Mutating a minibinder against an IPExxxVDY family protein

The target was an IPExxxVDY family protein from Chitinophagia.

Target sequence: MSGKLILDQDAINENDFEGSRILGISAPIKNYQFCILLNQYMGFEFRFNPDHEIALKRKNRTYYFSMYEGTEPTTSIQHFVYHNQFDGEYLLPELKHMDFIWWIRGEWIEDEKVNDILQTVRDIKGVQMVAELTPDQIKNKGHLIFE

Starting binder: DVKEKLEELFEKLKGSKNIEEYLKLAQEFFDAYEEEEDDDDDDDDDPEIRREIERLPHEIAQEAYIVLRERGKTEALIRIFIKLN

This is the structural model for those sequences.
């Protein structure tokens, strides 16, 4: 089974993150456990998507980071949750203290919606911290782009 | 070998005939998976093998959520997965 190719072109394409909100979550919870808890608390029907796994090449090895996709039935907002670690490497190395990265992609994402998400995640058992991150300050955010 | 063990448990889980057996097999799978993850002394440094092994709990967790949610038993999911923390 081959992994996805490393995304290395136009990874700094700022248009992909325009209007986006990015959250970082610190939680000592396994990725599949976190996905179930998110579905229990949020109801976005997050699903593991093996076709959108992120592959990064490091030290002559390839590392694979799992990604979950969530949907909202009445909006065009897309939800992508990434496990920030695989076999000792990080998807976003500048954020080593975040276990999960949540990319909320859309064009008119209201602050109240994000605040509601932040509050709900804070209530999940085992979550130690959740914070909204500024996309412009995430050097490697292009690693979140798949396809 | 470890992958074969986990895949055998996965197939037993899919063949379960009732919800109580399903929950028991799911717990057995995650117990075995967690024991393997805690073993740092192994020959599974190959990223492709790690990748294949790490997909199995995702598939079971996703299927279990769907099955148990349809039956109104998502609390059982929490009990199983909280123990894995």
């Amino acid at each position: 089974m081959s992994g996805k190719l490393i995304l290395d072109q136009d990874a700094i394409n700022e248009n992909d993150f325009e209007g986006s909100r990015i959250l970082g979550i610190s939680a000592p919870i396994k990725n599949y456990q976190f996905c179930i808890l998110l579905n229990q608390y949020m109801g976005f029907e997050f699903r593991f998507n093996p076709d959108h796994e992120i592959a990064l090449k490091r030290k002559n090895r390839t590392y694979y980071f799992s990604m979950y996709e969530g949907t909202e039935p009445t909006t065009s907002i897309q939800h992508f949750v990434y496990h920030n670690q695989f076999d000792g490497e990080y998807l976003l190395p500048e954020l080593k203290h975040m276990d999960f990265i949540w990319w909320i992609r859309g064009e008119w994402i209201e602050d109240e919606k994000v605040n509601d998400i932040l509050q709900t995640v804070r209530d999940i058992k085992g979550v130690q911290m959740v914070a909204e991150l500024t996309p412009d300050q995430i050097k490697n955010k292009g690693h979140l782009i798949f396809e | 070998d470890v992958k074969e063990k986990l895949e055998e448990l996965f197939e037993k889980l899919k063949g379960s005939k009732n919800i109580e057996e399903y929950l028991k097999l799911a717990q057995e799978f995650f117990d075995a998976y967690e024991e393997e993850e805690d073993d740092d002394d192994d020959d599974d440094d190959d990223p492709e093998i790690r990748r294949e092994i790490e997909r199995l709990p995702h598939e079971i967790a996703q299927e279990a959520y769907i099955v148990l949610r349809e039956r109104g038993k998502t609390e059982a999911l929490i009990r199983i997965f909280i123990k894995l923390n």

All structures and binding outcomes here were computed, and none was measured.

We began with p.Glu48Phe, in the binder's third helix, where glutamate lay against target Tyr64 and hydrogen-bonded to it. Under this variant, binding was predicted to be disfavored. No reliable bound structure emerged, perhaps because phenylalanine could not supply that hydrogen bond. The starting design remained the incumbent, our best so far.

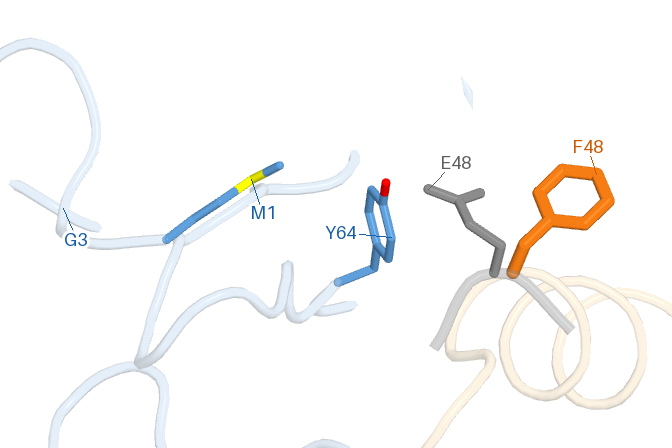
Mutation p.Glu48Phe near target Tyr64, with the old side chain gray, the new one orange and target residues blue. The close-ups each come from a single predicted structure, whose polar contacts are dashed; the text counts only contacts that most of the models share.

Consider next p.Pro47Asn, replacing the neighboring proline, which rested on target Arg61. This tended to worsen predicted binding, and we set it aside. The pose was uncertain, but a polar amide may have been a poor substitute for a nonpolar ring.

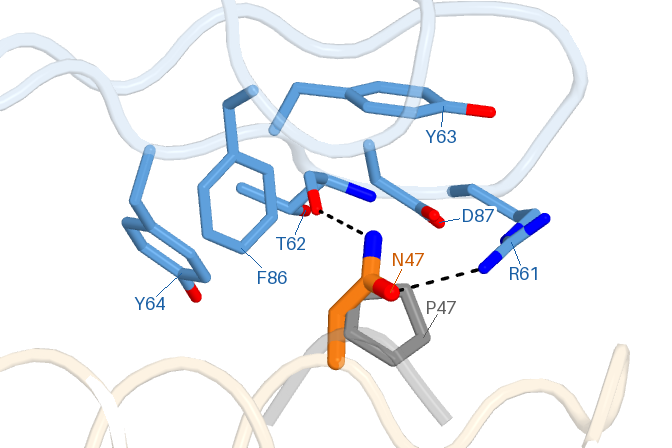
Mutation p.Pro47Asn near target Arg61, Tyr63 and Phe86.

A turn along the helix, p.Arg51Tyr replaced an arginine that touched target Tyr64 and formed a salt bridge with target Glu53. It was computed to be unfavorable for binding and was dropped. The model could not place the binder confidently; possibly a rigid, uncharged ring suited this acidic spot badly.

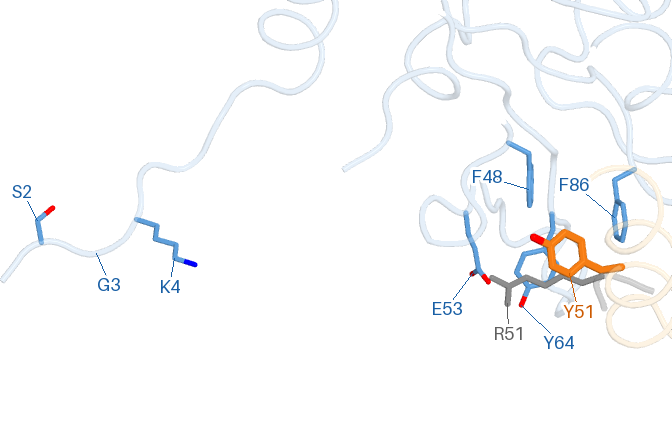
Mutation p.Arg51Tyr near target Glu53 and Tyr64.

Further along, binder Gln62 leaned on target Arg47 and hydrogen-bonded to the backbone of target Phe48. Under the p.Gln62Ala variant, the predicted interaction was disfavored, so glutamine stayed. Again there was no trustworthy pose, though a methyl group would presumably have lacked the reach.

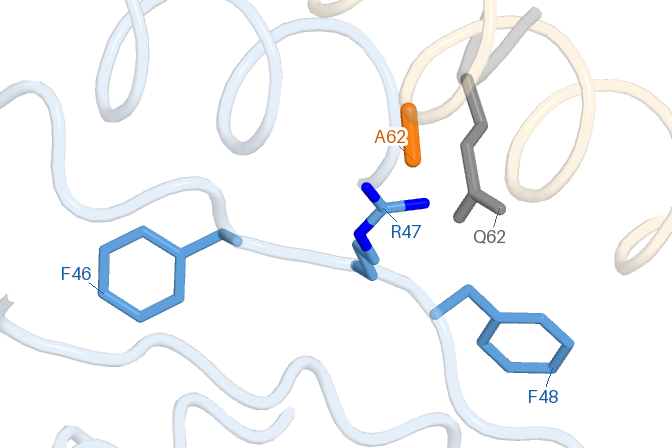
Mutation p.Gln62Ala near target Arg47 and Phe48.

Now take p.Thr74His, in the fourth helix, where threonine hydrogen-bonded to target Gln40. Modelled binding worsened, and the incumbent stood. With no dependable structure, we could only suspect that the larger ring did not reproduce threonine's geometry.

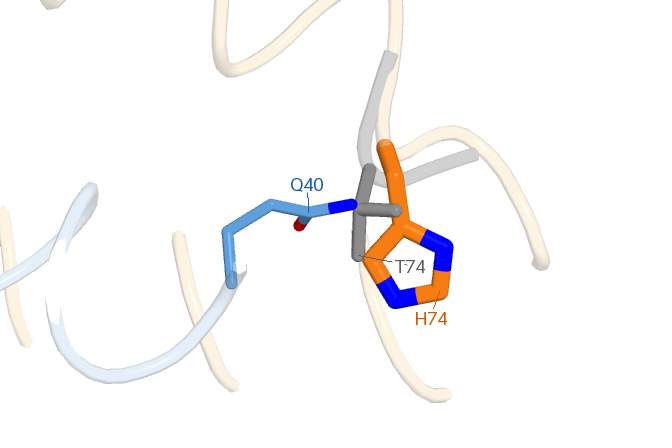
Mutation p.Thr74His near target Gln40.

Near that helix's end, p.Ile82Leu changed a residue that only grazed target Lys125. It was predicted to be strongly favorable and gave us a new incumbent. Leucine settled against Lys125, although the backbone of binder Phe81 lost a hydrogen bond to target Gln33. Leucine branches further from the backbone and suits helices better, which may have helped both packing and folding.

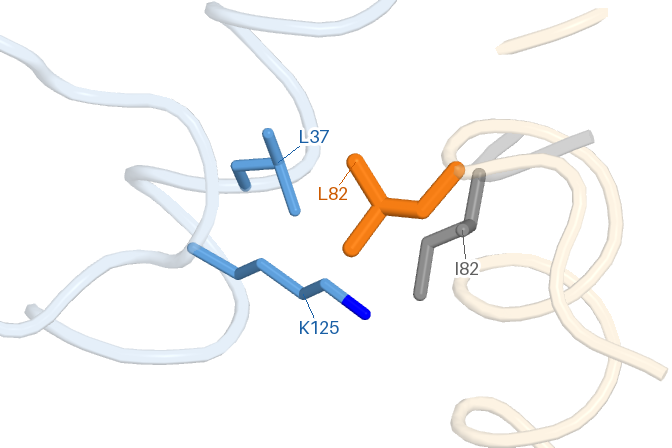
Mutation p.Ile82Leu near target Leu37 and Lys125.

Back in the third helix, binder Pro57 sat against target Tyr32. Under p.Pro57Val, the computed interaction was favored, and valine was carried forward. It kept that contact, and binder Ala61 joined it on Tyr32. Binder Glu37 packed against target Lys30 and binder Glu54 bonded to target Ser66, while binder Gln62 lost its hydrogen bond. Proline lacks the backbone hydrogen that helices use, so replacing it probably let this one settle.

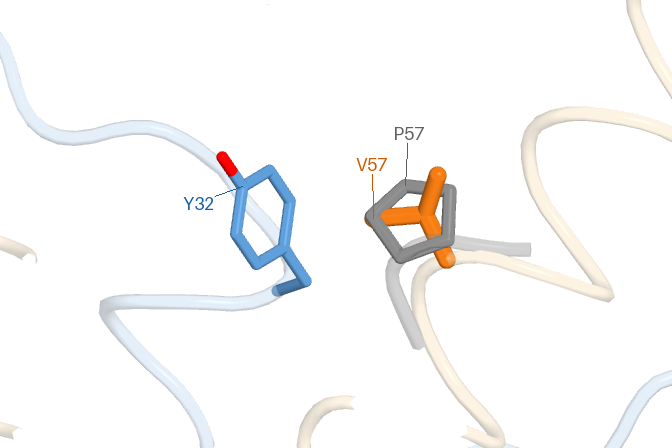
Mutation p.Pro57Val beside target Tyr32.

Consider p.Arg51Lys, at the arginine that still met target Glu53 and Tyr64. This left predicted binding about the same and was not adopted. Lysine touched both residues without forming the salt bridge, and binder Arg50 and Arg55 lost theirs too. Given the tyrosine result, a flexible, positive side chain seemed to matter more than that particular bridge.

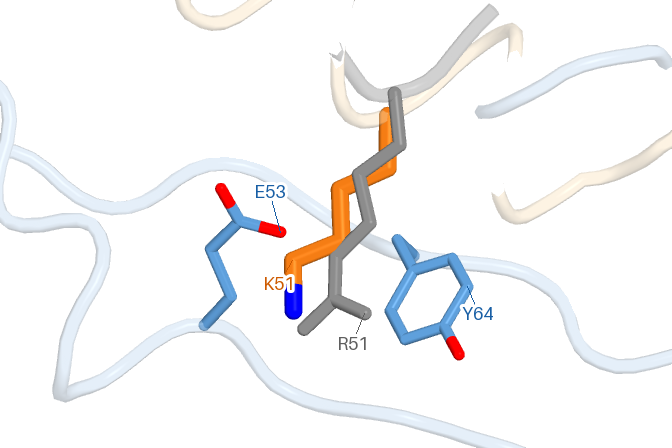
Mutation p.Arg51Lys beside target Glu53 and Tyr64.

Then came p.Gln62Asn, shortening a side chain that now simply rested on target Arg47. It was predicted to be unfavorable, and we kept glutamine. Asparagine still reached Arg47, and binder His58 gained contact with target Asn31, so the contacts offered no clear explanation. As with alanine, length may have mattered.

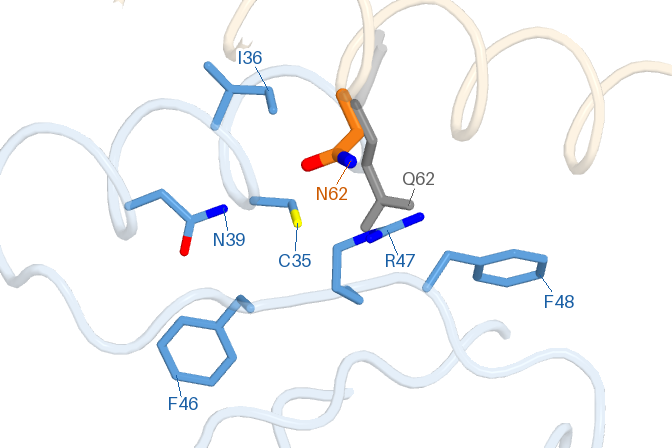
Mutation p.Gln62Asn near target Arg47 and Phe48.

In the second helix, binder Tyr33 lay against target Tyr32. Under the p.Tyr33Phe variant, modelled binding was essentially unaffected, and the incumbent stayed. Phenylalanine held the same contact amid small shifts elsewhere, suggesting that the hydroxyl contributed little.

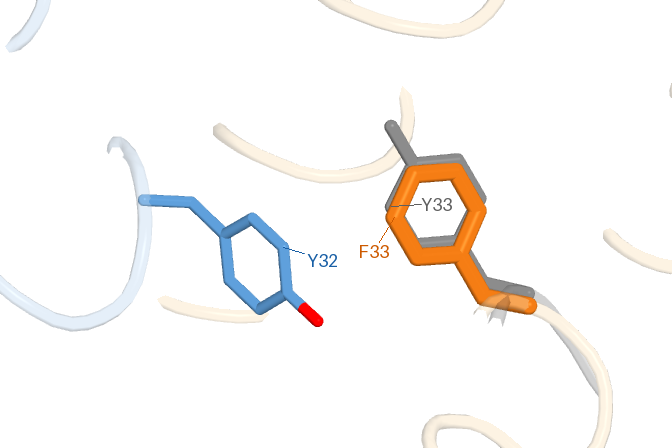
Mutation p.Tyr33Phe beside target Tyr32.

Now consider p.Ala61Ser, p.Arg69Thr and p.Ile78Arg together. The alanine touched target Tyr32, the arginine paired with target Glu45, and the isoleucine covered target Leu37 and Gln40. Predicted binding became much worse, and the set was rejected. Serine stayed on Tyr32, but neither Thr69 nor Arg78 held a steady contact, and binder Thr74 lost its bond to target Gln40. Giving up a salt bridge and nonpolar packing probably hurt, though we could not divide the blame.

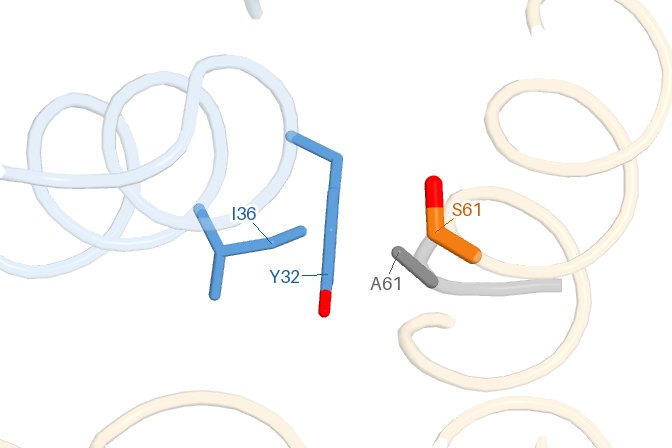
Mutation p.Ala61Ser near target Tyr32 and Ile36.

In the first helix, p.Leu13Ala trimmed a residue with no lasting target contact. It was computed to be unfavorable and was discarded. Alanine made no steady contact either, yet binder Thr74 and Glu75 lost hydrogen bonds to target Gln40, as did binder Glu54 to target Ser66. The leucine may have braced the fold that positioned them.

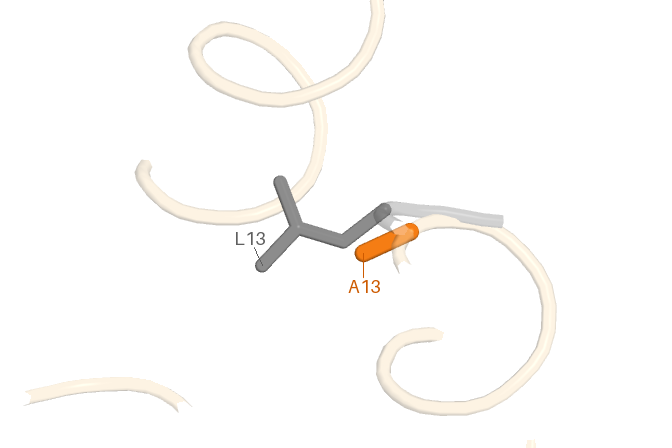
Mutation p.Leu13Ala, with the old binder laid onto the new pose and no target residue close enough to draw.

The next trial combined p.Pro47Leu, p.Arg51Lys and p.His58Asn. The proline now just brushed target Tyr64, the arginine met target Glu53 and Tyr64, and the histidine touched target Tyr32, Phe48 and Tyr68, hydrogen-bonding to the last. Under this variant, predicted binding was favored, and all three entered the incumbent.

Binder Leu47 spread across target Arg61, Tyr63, Phe86 and Asp87, and the backbone of binder Asp45 bonded to target Arg61. Asn58 preserved histidine's contacts, while Lys51 kept the packing without the salt bridge. Leucine's broad nonpolar contact was a plausible cause, especially as lysine alone had been neutral, but no trial isolated it.

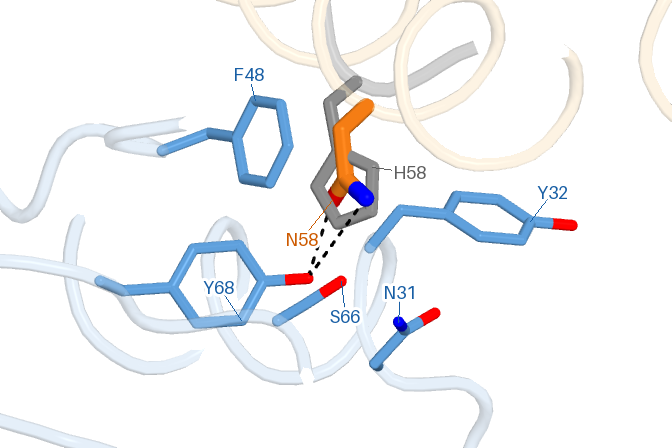
Mutation p.His58Asn among target Tyr32, Phe48 and Tyr68.

Take p.Glu59Leu, p.Ile60Met and p.Ile66Lys, at third-helix positions with no steady hold on the target. Together they worsened modelled binding and were not kept. Only Leu59 found a partner, target Phe48. Around it, contacts were traded: binder Lys51 replaced binder Arg55 in the salt bridge to target Glu53, and binder Asn58 left target Tyr32 while bonding to target Ser66. Replacing the isoleucines may have disturbed the binder's own packing.

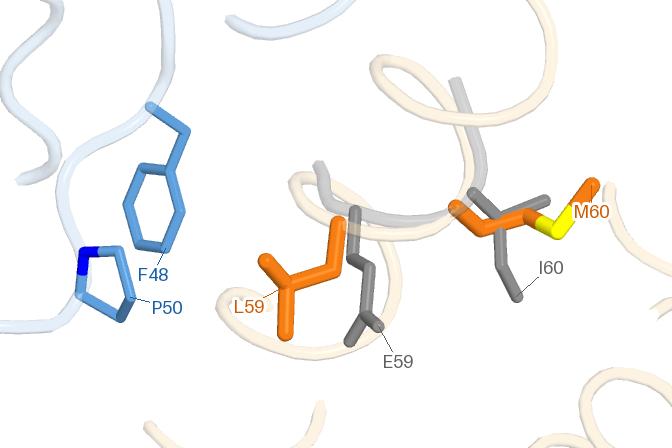
Mutations p.Glu59Leu and p.Ile60Met near target Phe48 and Pro50.

We revisited p.Tyr33Phe in the newer incumbent, where the tyrosine still rested on target Tyr32. It was again predicted to be neutral, so tyrosine remained. The ring contact survived, binder Glu34 paired with target Lys30, and binder Leu82 slipped off target Leu37. The hydroxyl again looked dispensable.

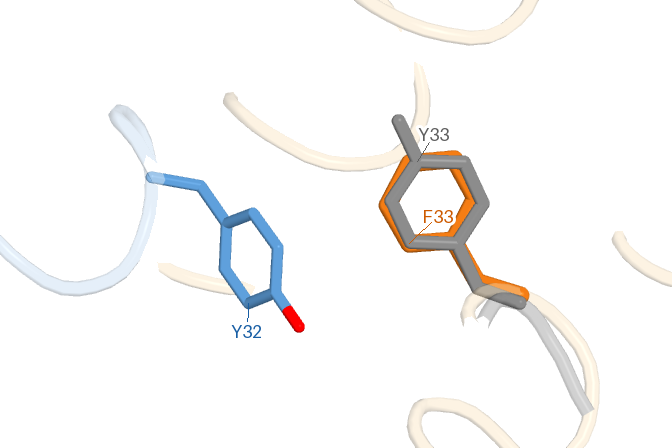
Mutation p.Tyr33Phe next to target Tyr32.

Another trial joined p.Asn18Asp, p.Gln62Asn and p.Phe81Met. The asparagine sat in a loop without steady target contact, the glutamine touched target Arg47 and Phe48 and had regained its hydrogen bond, and the phenylalanine covered target Tyr32, Gln33 and Ile36. Under this variant, the computed interaction was disfavored, and the incumbent held.

Asp18 stayed unengaged, Asn62 kept glutamine's contacts, and Met81 swapped packing on Gln33 for a backbone hydrogen bond. Binder Asn58 and Ala61 both left target Tyr32. Losing that packing may have hurt, but p.Gln62Asn had already fared worse alone, so methionine could not be singled out.

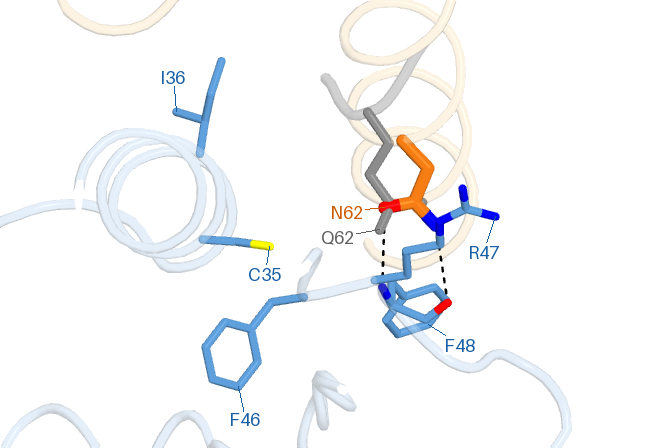
Mutation p.Gln62Asn near target Phe46, Arg47 and Phe48.

Consider p.Thr74Ser, which removed a methyl group from the residue hydrogen-bonded to target Gln40. This greatly worsened predicted binding and was rejected. Serine held no steady contact despite its hydroxyl, and distant links from binder Asp45 to target Arg61 and binder Arg55 to target Glu53 also disappeared. Threonine's branch probably oriented the hydroxyl in a way that neither serine nor histidine could match.

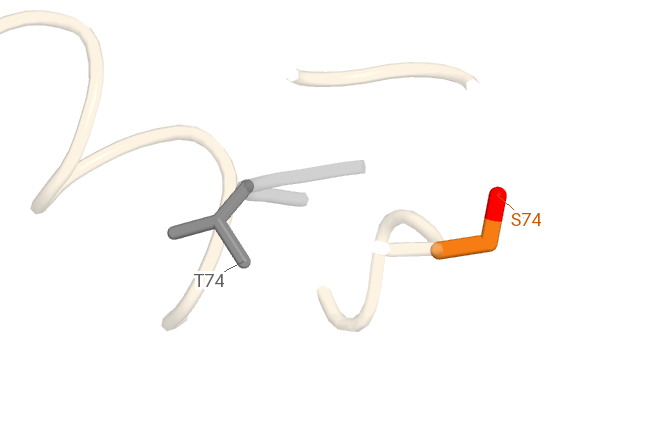
Mutation p.Thr74Ser, with the old binder laid onto the new pose and no target residue near enough to show.

The best design therefore carried p.Pro47Leu, p.Arg51Lys, p.Pro57Val, p.His58Asn and p.Ile82Leu. It had a confidently modelled interface and was predicted to bind far better than the start.

Final binder: DVKEKLEELFEKLKGSKNIEEYLKLAQEFFDAYEEEEDDDDDDDDDLEIRKEIERLVNEIAQEAYIVLRERGKTEALIRIFLKLN

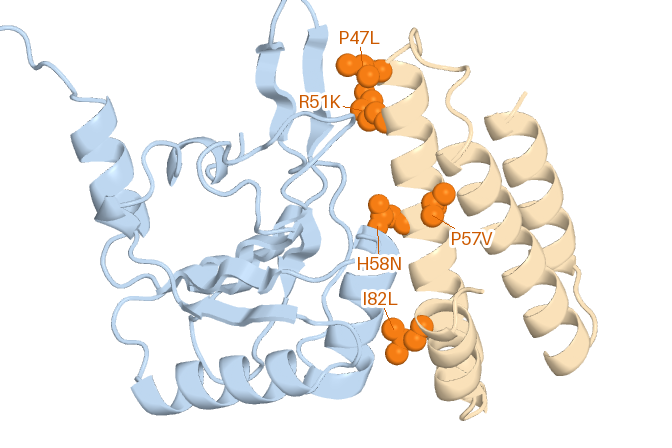
The final complex, with the target pale blue, the binder pale orange and the changed side chains as orange spheres.

So what did this target want? The predictions favored nonpolar cover over its helix bearing Tyr32, Ile36 and Leu37, supplied by binder Phe30, either aromatic ring tested at 33, Val57, Ala61, Ile78, Phe81 and Leu82. They also favored binder Leu47 beside target Tyr63 and Phe86, with the caution that it arrived alongside other mutations.

Among polar contacts, they favored binder Thr74 facing target Gln40, Gln62 reaching target Arg47 and Phe48, and Glu48 on target Tyr64. Arginine or lysine served at binder position 51, near target Glu53, and histidine or asparagine at 58 could bond to target Tyr68. The best design also retained binder Arg69 opposite target Glu45.

The predictions argued against the aromatic replacements tried at binder positions 48, 51 and 74, asparagine at 47, proline at 57, and shorter side chains at 62. They also discouraged trimming Leu13, away from the interface, and above all Thr74, where even a single methyl group mattered.